Client: My target is a cystatin-type domain of mouse kininogen-1: TDSPDLEPVLKHSIEHFNNNTDHSHLFTLRKVKSAHRQVVAGLNFDITYTIVQTNCSKERFPSLHGDCVALPNGDDGECRGNLFMDINNKIANFSQSCTLYSGD

The starting design is an antibody Fv: VH: QVQLVQSGAEVKKPGSSVKVSCKASGGTFGKVSYSWVRQAPGQGLEYLGYIIPAYNILRYNQKFKGRVTITADKSTSTAYMELSSLRSEDTAVYYCARRPSPDHKQGPFAYWGQGTMVTVSS VL: DVVMTQSPLSLPVTLGQPASISCRSSQSLVDPDGNLYLYWFQQRPGQSPRRLIYKLSNRDSGVPDRFSGSGSGTDFTLKISRVEAEDVGVYYCMQESHSPPTFGQGTKLEIK

Predicted structure:
């Protein structure tokens, strides 16, 4: 679950979510629920993880940084991703689906 | 010209489900959020959730706690909202609405469908 | 959920006169990015809602300039400088600073 290969994959996944949502504020990783990898001339990943909306607006912060903290009245979400990372650490066949939950 | 055309009125019994459609035309379908909002007779507006079809991103208001399912069919440019375990208080006009563009700058609910009346009665 | 409270609930106005609708949020809508995620909608009788104002004070395309939005913190106002017959309907505020988005209960504008 804490493989060094996983960090760049999760970073890419969170960046993809943030670049493709129309929310005004960035989400960050909360927890990896499961991660499965397979070595096939590169790495196949199947990852389930949770995210949380932060106080960092996209207008001020093009990417996450350490001062971004979870919003108390923000969305939480759960995502599943499938992707391939080749031997040059390039990501291919990326797919992501996420469900956000609003309210108490 | 963005247009959102919804399916027709429905009369349902308590405990059943309803699925409302929202067909989009005149713009890019997949990369903007398509939201659902309802209005009970003589009442205000209530947010249900959304889908961003190109990225399979869903958002649900927790108030409905698993009763709402939002889907989309990119091949027909149609978003759907299904509400299950219907109660009399679910009687409302259900609207779909969308953002003007994929970015976050102008906010939600710029374009609206004509509404779909769903009546839940025994 | 953030409660949005509008006043008045009913607003009879003489044609050509100004109208003012208030909206108050139960929590601050202030964001460090400088935006206030406060929106106004008009619903004419028998029609779908139409967005008038986004992010506090920005008019949508095609919205006459007699409509203006303002406010700060928790107190917001929609003003119509000269009411016309076509302005009859119900007006709603909405906030998007806190999840989920929530609407006010509406203000019905009528011609005397």
């Amino acid at each position: 679950t804490d493989s060094p290969d996983l960090e760049p994959v999760l970073k890419h996944s969170i960046e993809h979510f943030n670049n493709n949502t129309d929310h005004s504020h960035l989400f960050t990783l909360r927890k990896v629920k499961s991660a499965h990898r397979q070595v096939v001339a590169g790495l196949n990943f199947d990852i389930t993880y949770t995210i949380v909306q932060t106080n960092c607006s996209k207008e001020r912060f093009p990417s996450l940084h350490g001062d971004c903290v979870a919003l108390p009245n923000g969305d939480d979400g759960e995502c599943r991703g499938n992707l391939f990372m080749d031997i040059n650490n390039k990501i291919a066949n990326f797919s992501q689906s996420c469900t956000l939950y609003s309210g108490d | 010209q963005v247009q959102l055309v919804q399916s027709g009125a429905e009369v349902k019994k308590p405990g059943s489900s309803v699925k409302v459609s929202c067909k989009a035309s005149g713009g890019t379908f997949g990369k903007v959020s398509y939201s659902w909002v309802r209005q009970a007779p003589g009442q205000g507006l209530e947010y249900l959730g959304y889908i961003i079809p190109a990225y399979n991103i869903l958002r649900y208001n927790q108030k409905f706690k698993g009763r709402v399912t939002i889907t989309a069919d990119k091949s027909t440019s149609t978003a759907y909202m299904e509400l299950s375990s219907l109660r009399s208080e679910d009687t409302a006009v259900y609207y779909c609405a969308r953002r003007p563009s994929p970015d976050h700058k102008q906010g939600p609910f710029a374009y609206w469908g004509q509404g779909t009346m769903v009546t839940v009665s025994s | 959920d953030v409660v949005m409270t509008q006043s008045p609930l009913s607003l009879p106005v003489t044609l050509g006169q100004p109208a003012s609708i208030s909206c108050r949020s139960s929590q601050s809508l202030v964001d460090p990015d400088g935006n206030l995620y406060l929106y106004w909608f008009q619903q004419r009788p028998g029609q779908s809602p139409r967005r008038l104002i986004y992010k506090l004070s920005n008019r949508d395309s095609g919205v006459p300039d007699r409509f203006s939005g303002s406010g700060s913190g928790t107190d917001f106002t929609l003003k119509i400088s000269r009411v016309e017959a076509e302005d009859v309907g119900v007006y709603y505020c909405m906030q998007e600073s806190h999840s989920p988005p929530t609407f006010g209960q509406g203000t019905k504008l009528e011609i005397k």

How does it sit?

Consultant: Binder residues carry HC or LC, for heavy or light chain; the rest are the target's, and numbering is sequential along each chain. HC Asn56, HC Leu58 and HC Tyr60 pair backbone to backbone with the target's Cys98 to Ser102 stretch. HC Ser33 and HC Arg99 hold Asp22 in a loop, while LC Lys55 forms a salt bridge with Glu59. All structures and outcomes here are computed rather than measured, and real binding may differ.

Client: What about the first trial: HC Leu58 to Ile, HC His104 to Arg and LC His98 to Tyr?

Consultant: It is predicted to weaken binding. HC Ile58 keeps the backbone pairing but loses packing against Thr99, HC Arg104 brings positive charge near Lys58, and LC Tyr98 gives up the hydrogen bond to Asn73. Any of these could contribute.

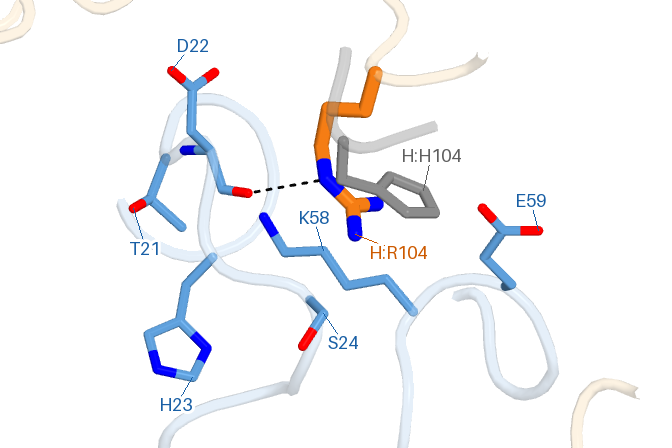
HC His104 to Arg, old side chain gray and new orange, with target residues including Asp22, Ser24 and Lys58 in blue. The close-ups each come from a single predicted structure, whose polar contacts are dashed; a bond that most other predictions lack is treated as absent in the text.

Client: HC Leu58 to Ile, HC Lys105 to Pro, LC Leu29 to Tyr and LC Asn35 to Ser?

Consultant: The modelled interface deteriorates sharply. LC Asn35 hydrogen-bonds to Glu59 in the parent, the best design so far, but the variant cannot be placed reliably, so its contacts are unknown.

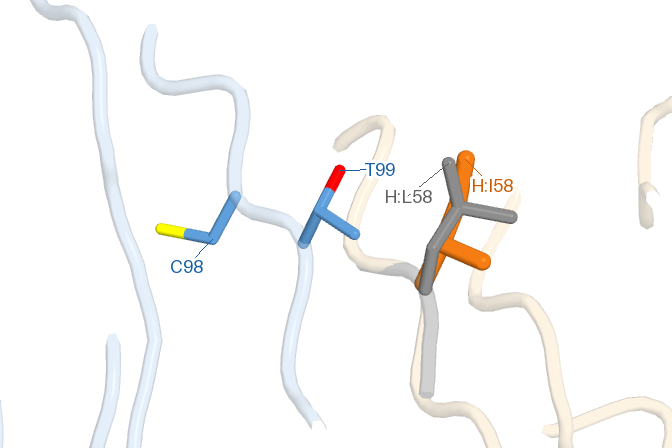
HC Leu58 to Ile, with Cys98 and Thr99.

Client: HC Leu58 to Ile, HC Arg59 to Phe, LC Glu96 to Lys and LC Ser97 to Leu?

Consultant: These are predicted to stabilize the complex, and the variant becomes the parent. HC Phe59 trades a salt bridge with Asp75 for packing against His23, Asp75, Leu100, Tyr101 and Ser102. LC Lys96 gains a salt bridge with Asp22, and LC Leu97 grazes His25. A ring spanning loop and strand and a complementary charge both plausibly help, though neither is tested alone.

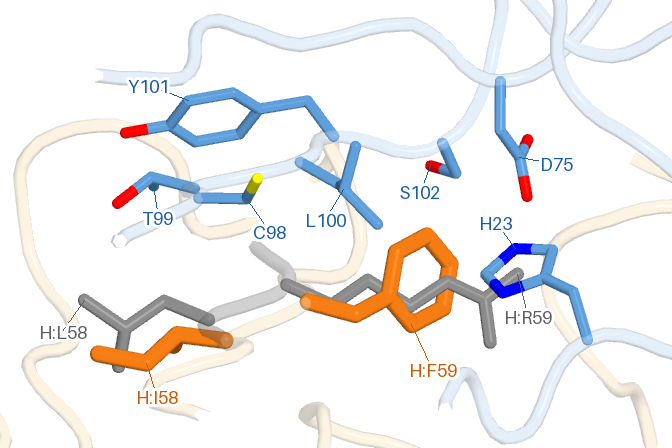
HC Arg59 to Phe and HC Leu58 to Ile, with His23, Asp75 and Cys98 through Ser102.

Client: HC Tyr50 to Asn, HC Tyr55 to Ser and LC Lys55 to Tyr?

Consultant: That combination is computed to be unfavorable. HC Tyr50 hydrogen-bonds to Thr21, His23 and the Asp22 backbone, whereas the shorter Asn hardly reaches Asp22. HC Ser55 still contacts Asn20, but LC Tyr55 forfeits the Glu59 salt bridge.

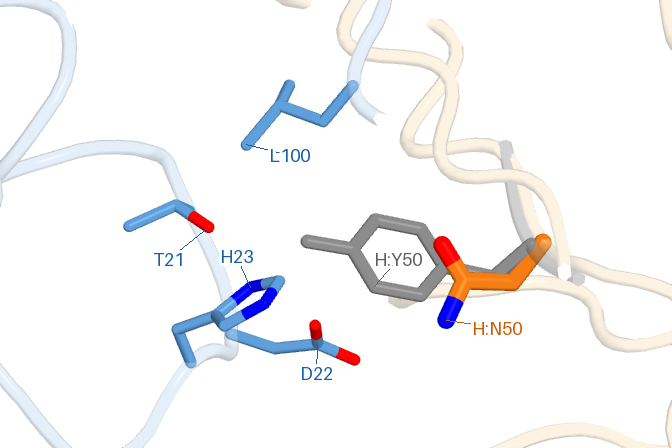
HC Tyr50 to Asn, with Thr21, Asp22 and His23.

Client: HC Ile57 to Trp, LC Asp31 to Gln and LC Lys55 to Arg?

Consultant: Together they are predicted to impair binding. HC Trp57 extends beyond Phe17 to His16 and Gln96, LC Gln31 switches from His25 to Ser57, and LC Arg55 keeps the salt bridge. However, HC Tyr50 loses hydrogen bonds to Thr21 and Asp22, so the added bulk may disturb the hold on that loop.

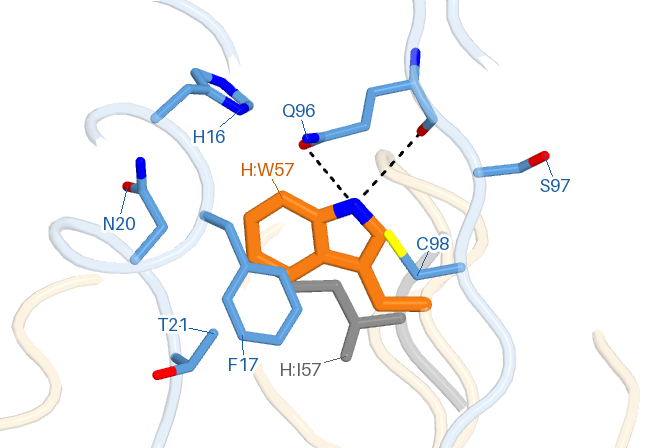
HC Ile57 to Trp, with His16, Phe17 and Gln96.

Client: HC Phe59 to Arg, HC Arg99 to Gln and LC Pro32 to Ser?

Consultant: This is predicted to destabilize the complex greatly, leaving no dependable pose. The parent's ring against Leu100 is gone, and neutral Gln cannot replace the salt bridge from HC Arg99 to Asp22; both are possible causes.

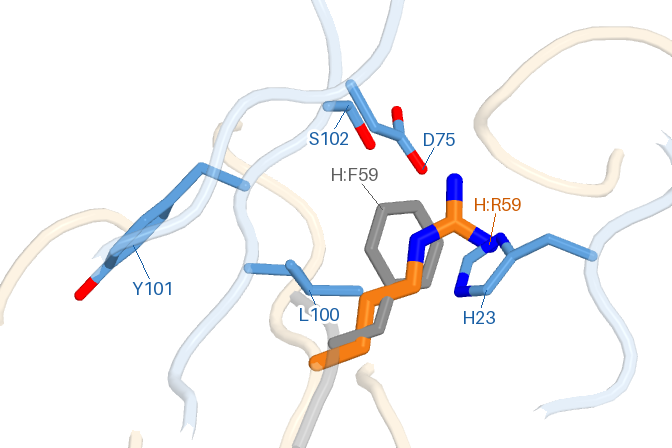
HC Phe59 to Arg, with His23, Asp75 and Leu100.

Client: HC Ile52 to Pro, HC Phe59 to His, LC Asp33 to Lys and LC Ser99 to Asp?

Consultant: The set is computed to be highly unfavorable, and its placement is uncertain. In the parent, HC Ile52 rests against Thr21 and Asp22, and LC Ser99 hydrogen-bonds to Asp75, which an Asp might repel.

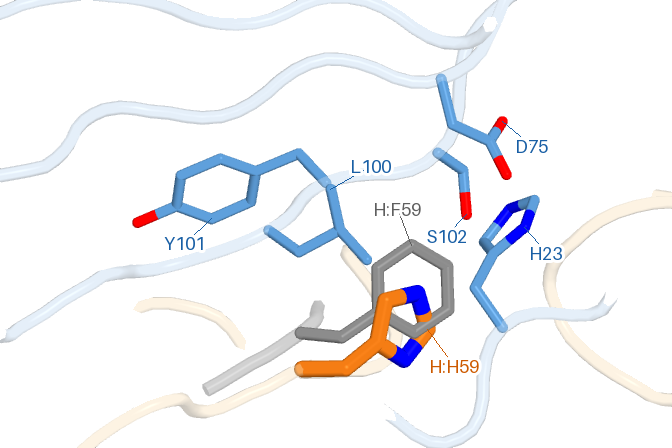
HC Phe59 to His, with His23, Asp75 and Leu100.

Client: HC Phe59 to Arg, HC Lys105 to Asp and LC Asn35 to Tyr?

Consultant: Binding is predicted to weaken substantially, with no trustworthy structure. Besides removing the ring, these mutations replace a hydrogen-bond partner of Glu59, LC Asn35, and may put negative charge near that acid.

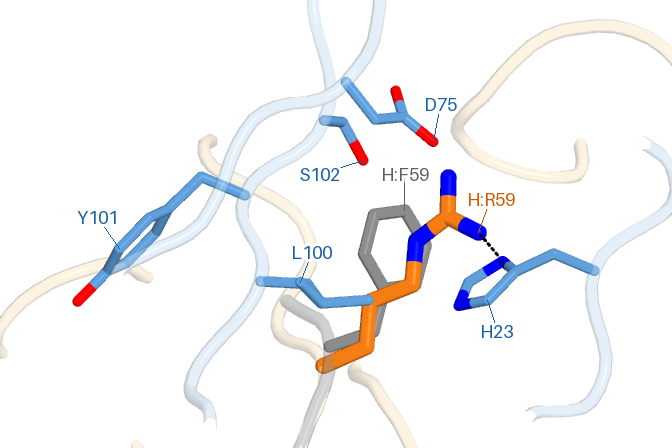
HC Phe59 to Arg, with Leu100, Tyr101 and Ser102.

Client: HC Tyr55 to Phe, HC Asn56 to Asp, HC Phe59 to Arg and LC Leu97 to Gly?

Consultant: The modelled interface deteriorates severely. Both HC Asn56 and HC Phe59 contact the target's strand in the parent, but the new arrangement is too uncertain to show what fails.

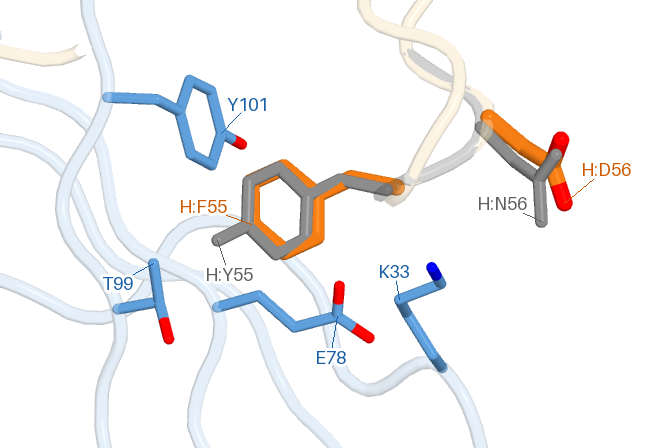
HC Tyr55 to Phe and HC Asn56 to Asp, with the parent overlaid on the new pose near Lys33, Glu78, Thr99 and Tyr101.

Client: HC Ile58 to Thr, HC Phe59 to Arg and LC Pro32 to Ser?

Consultant: This trial is predicted to impair binding greatly, again without a reliable pose. Thr could in principle keep the backbone pairing, and LC Pro32 only brushes Arg60, so suspicion falls on losing HC Phe59.

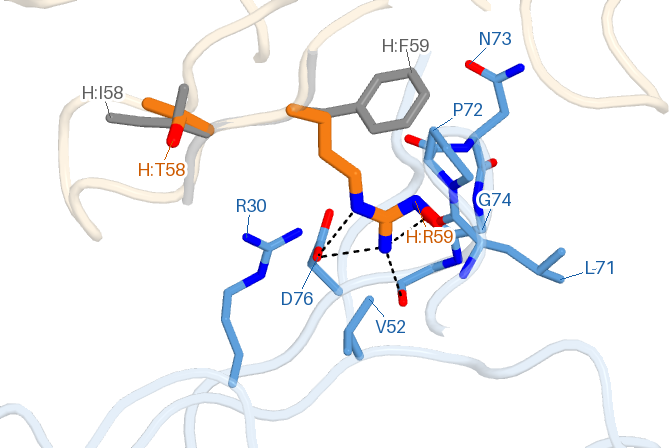
HC Phe59 to Arg and HC Ile58 to Thr, with the parent overlaid on the new pose near Arg30, Val52 and Leu71 through Asp76.

Client: HC Tyr34 to Thr, HC Tyr55 to Phe and HC Lys105 to Asp?

Consultant: Predicted binding is about the same, and the parent stays. HC Phe55 loses the hydrogen bond to Asn20 but still lies against it. The other two positions have little or no target contact before or after.

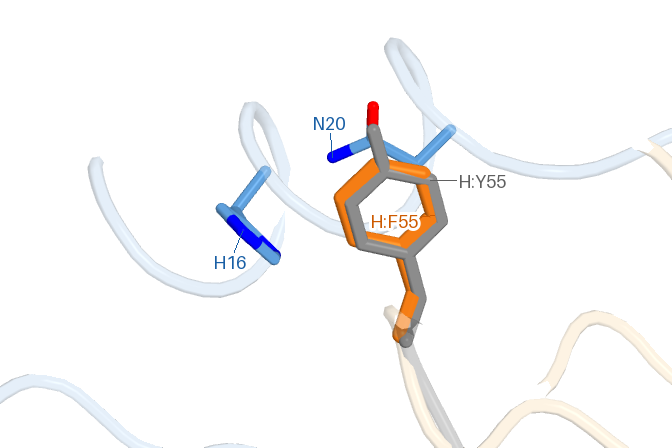
HC Tyr55 to Phe, with His16 and Asn20.

Client: HC Phe59 to Ile, LC Asp31 to Thr, LC Pro32 to His and LC Pro100 to Thr?

Consultant: They are predicted to destabilize the complex. HC Ile59 keeps Leu100 and Ser102 but loses His23, Asp75 and Tyr101, suggesting that a smaller hydrophobic group fills this site less well. New light-chain contacts, including LC His32 against Cys56 and Phe61, do not compensate.

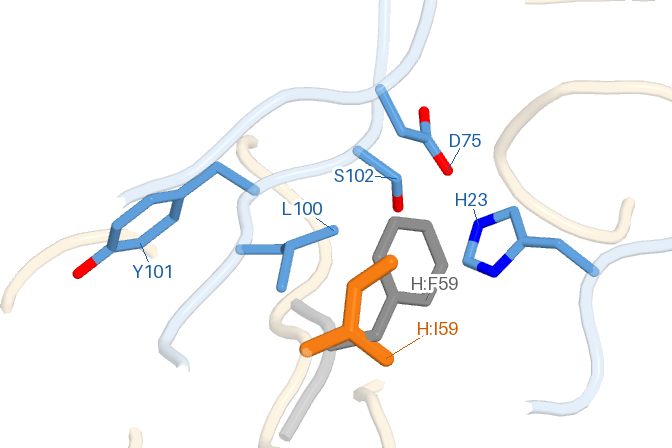
HC Phe59 to Ile, with His23, Leu100 and Ser102.

Client: HC Tyr55 to Phe alone?

Consultant: It is computed to be roughly neutral and is not kept. The ring lies against His16 and Asn20, so the hydroxyl's hydrogen bond to Asn20 appears dispensable.

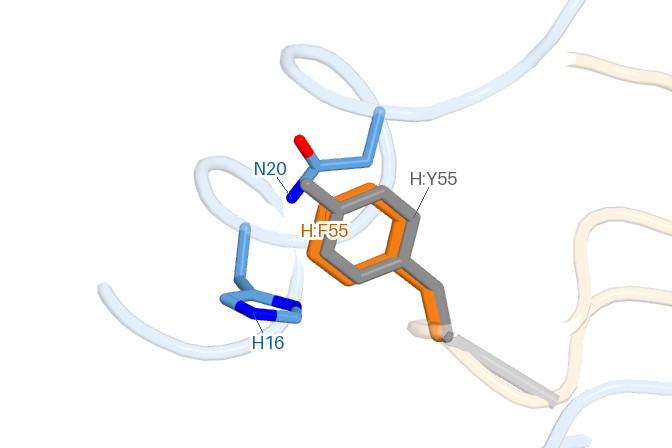
HC Tyr55 to Phe, beside His16 and Asn20.

Client: LC Leu38 to Arg?

Consultant: This mutation is predicted to strengthen binding and joins the parent. Neither side chain steadily touches the target. Nearby, LC Pro32 and LC Asp33 gain packing against Arg60, and LC Asp33 loses a like-charge approach to Glu59, although LC Asp31 drops its hydrogen bond to His25. The effect is probably indirect, perhaps through the binder loop's shape.

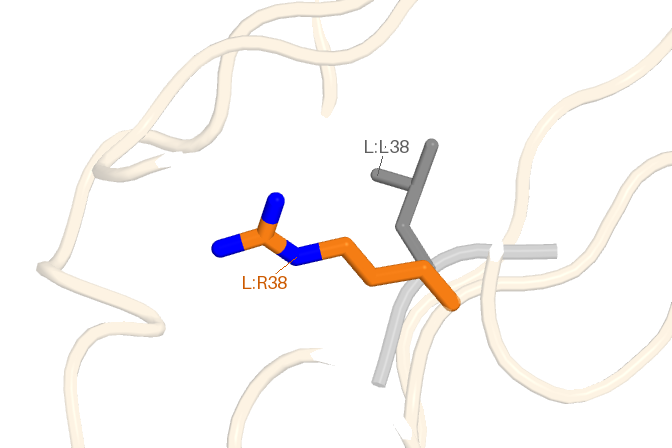
LC Leu38 to Arg, with no target residue close enough to draw.

Client: HC Pro53 to Gln, HC Gln106 to Asp and LC Gly34 to Val?

Consultant: The modelled interface improves, and all three are carried forward. None has steady target contact before or after. HC Arg99 regains packing against Asp22, but the contacts otherwise leave the gain unexplained.

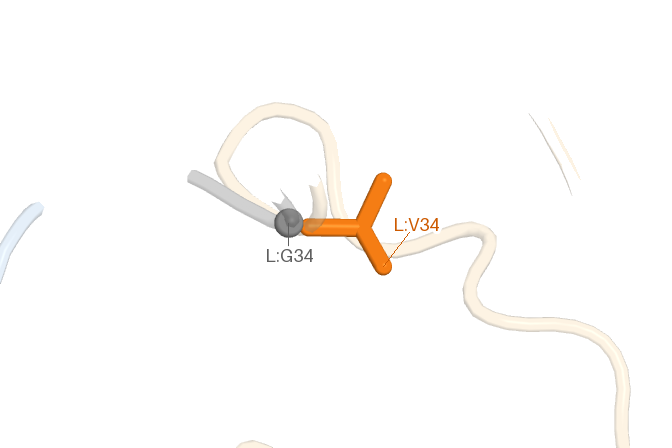
LC Gly34 to Val, with no target residue close enough to draw.

Client: HC Asn56 to Asp, HC Phe59 to Arg, LC Leu97 to Gly and LC His98 to Gln?

Consultant: These are computed to be strongly unfavorable, and no pose is credible. The parent's LC Leu97 now sits against His25, so losing that side chain along with HC Phe59 may strip away important packing.

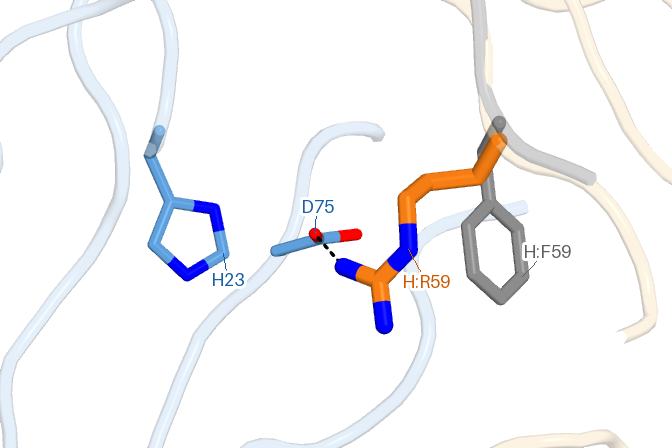
HC Phe59 to Arg, with the parent overlaid on the new pose near His23 and Asp75.

Client: Which design is best overall?

Consultant: The parent from the fifteenth trial, predicted to bind far better than the start, with a confidently modelled interface: VH: QVQLVQSGAEVKKPGSSVKVSCKASGGTFGKVSYSWVRQAPGQGLEYLGYIIQAYNIIFYNQKFKGRVTITADKSTSTAYMELSSLRSEDTAVYYCARRPSPDHKDGPFAYWGQGTMVTVSS VL: DVVMTQSPLSLPVTLGQPASISCRSSQSLVDPDVNLYRYWFQQRPGQSPRRLIYKLSNRDSGVPDRFSGSGSGTDFTLKISRVEAEDVGVYYCMQKLHSPPTFGQGTKLEIK

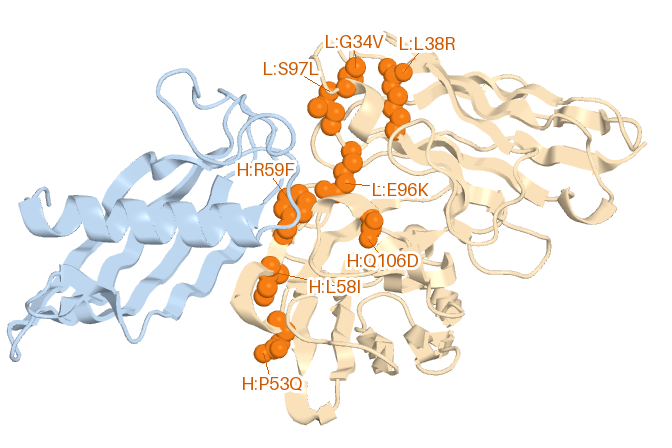
The final complex, target pale blue and binder pale orange, with side chains that differ from the start as orange spheres.

Client: What does this target want from a binder?

Consultant: The predictions favor backbone pairing from HC positions 56, 58 and 60 to Cys98, Leu100 and Ser102, with HC Phe59 bridging toward His23. Every trial replacing that Phe with Arg, His or Ile fares worse, though always alongside other mutations.

Around Asp22, they favor hydrogen-bond donors and positive charge: HC Ser33, HC Tyr50, HC Arg99 and LC Lys96, which in the final model bonds to the Asp22 backbone. Glu59 pairs with positive LC Lys55, His25 lies against hydrophobic LC Leu97, and HC position 55 accepts Tyr or Phe. Residues outside the interface, such as LC Arg38, can also help.

With the caution that combined mutations share the blame, the predictions argue against shortening HC Tyr50, neutralizing HC Arg99, placing an acid beside Asp75, or adding bulky contacts at the expense of the hold on the Asp22 loop.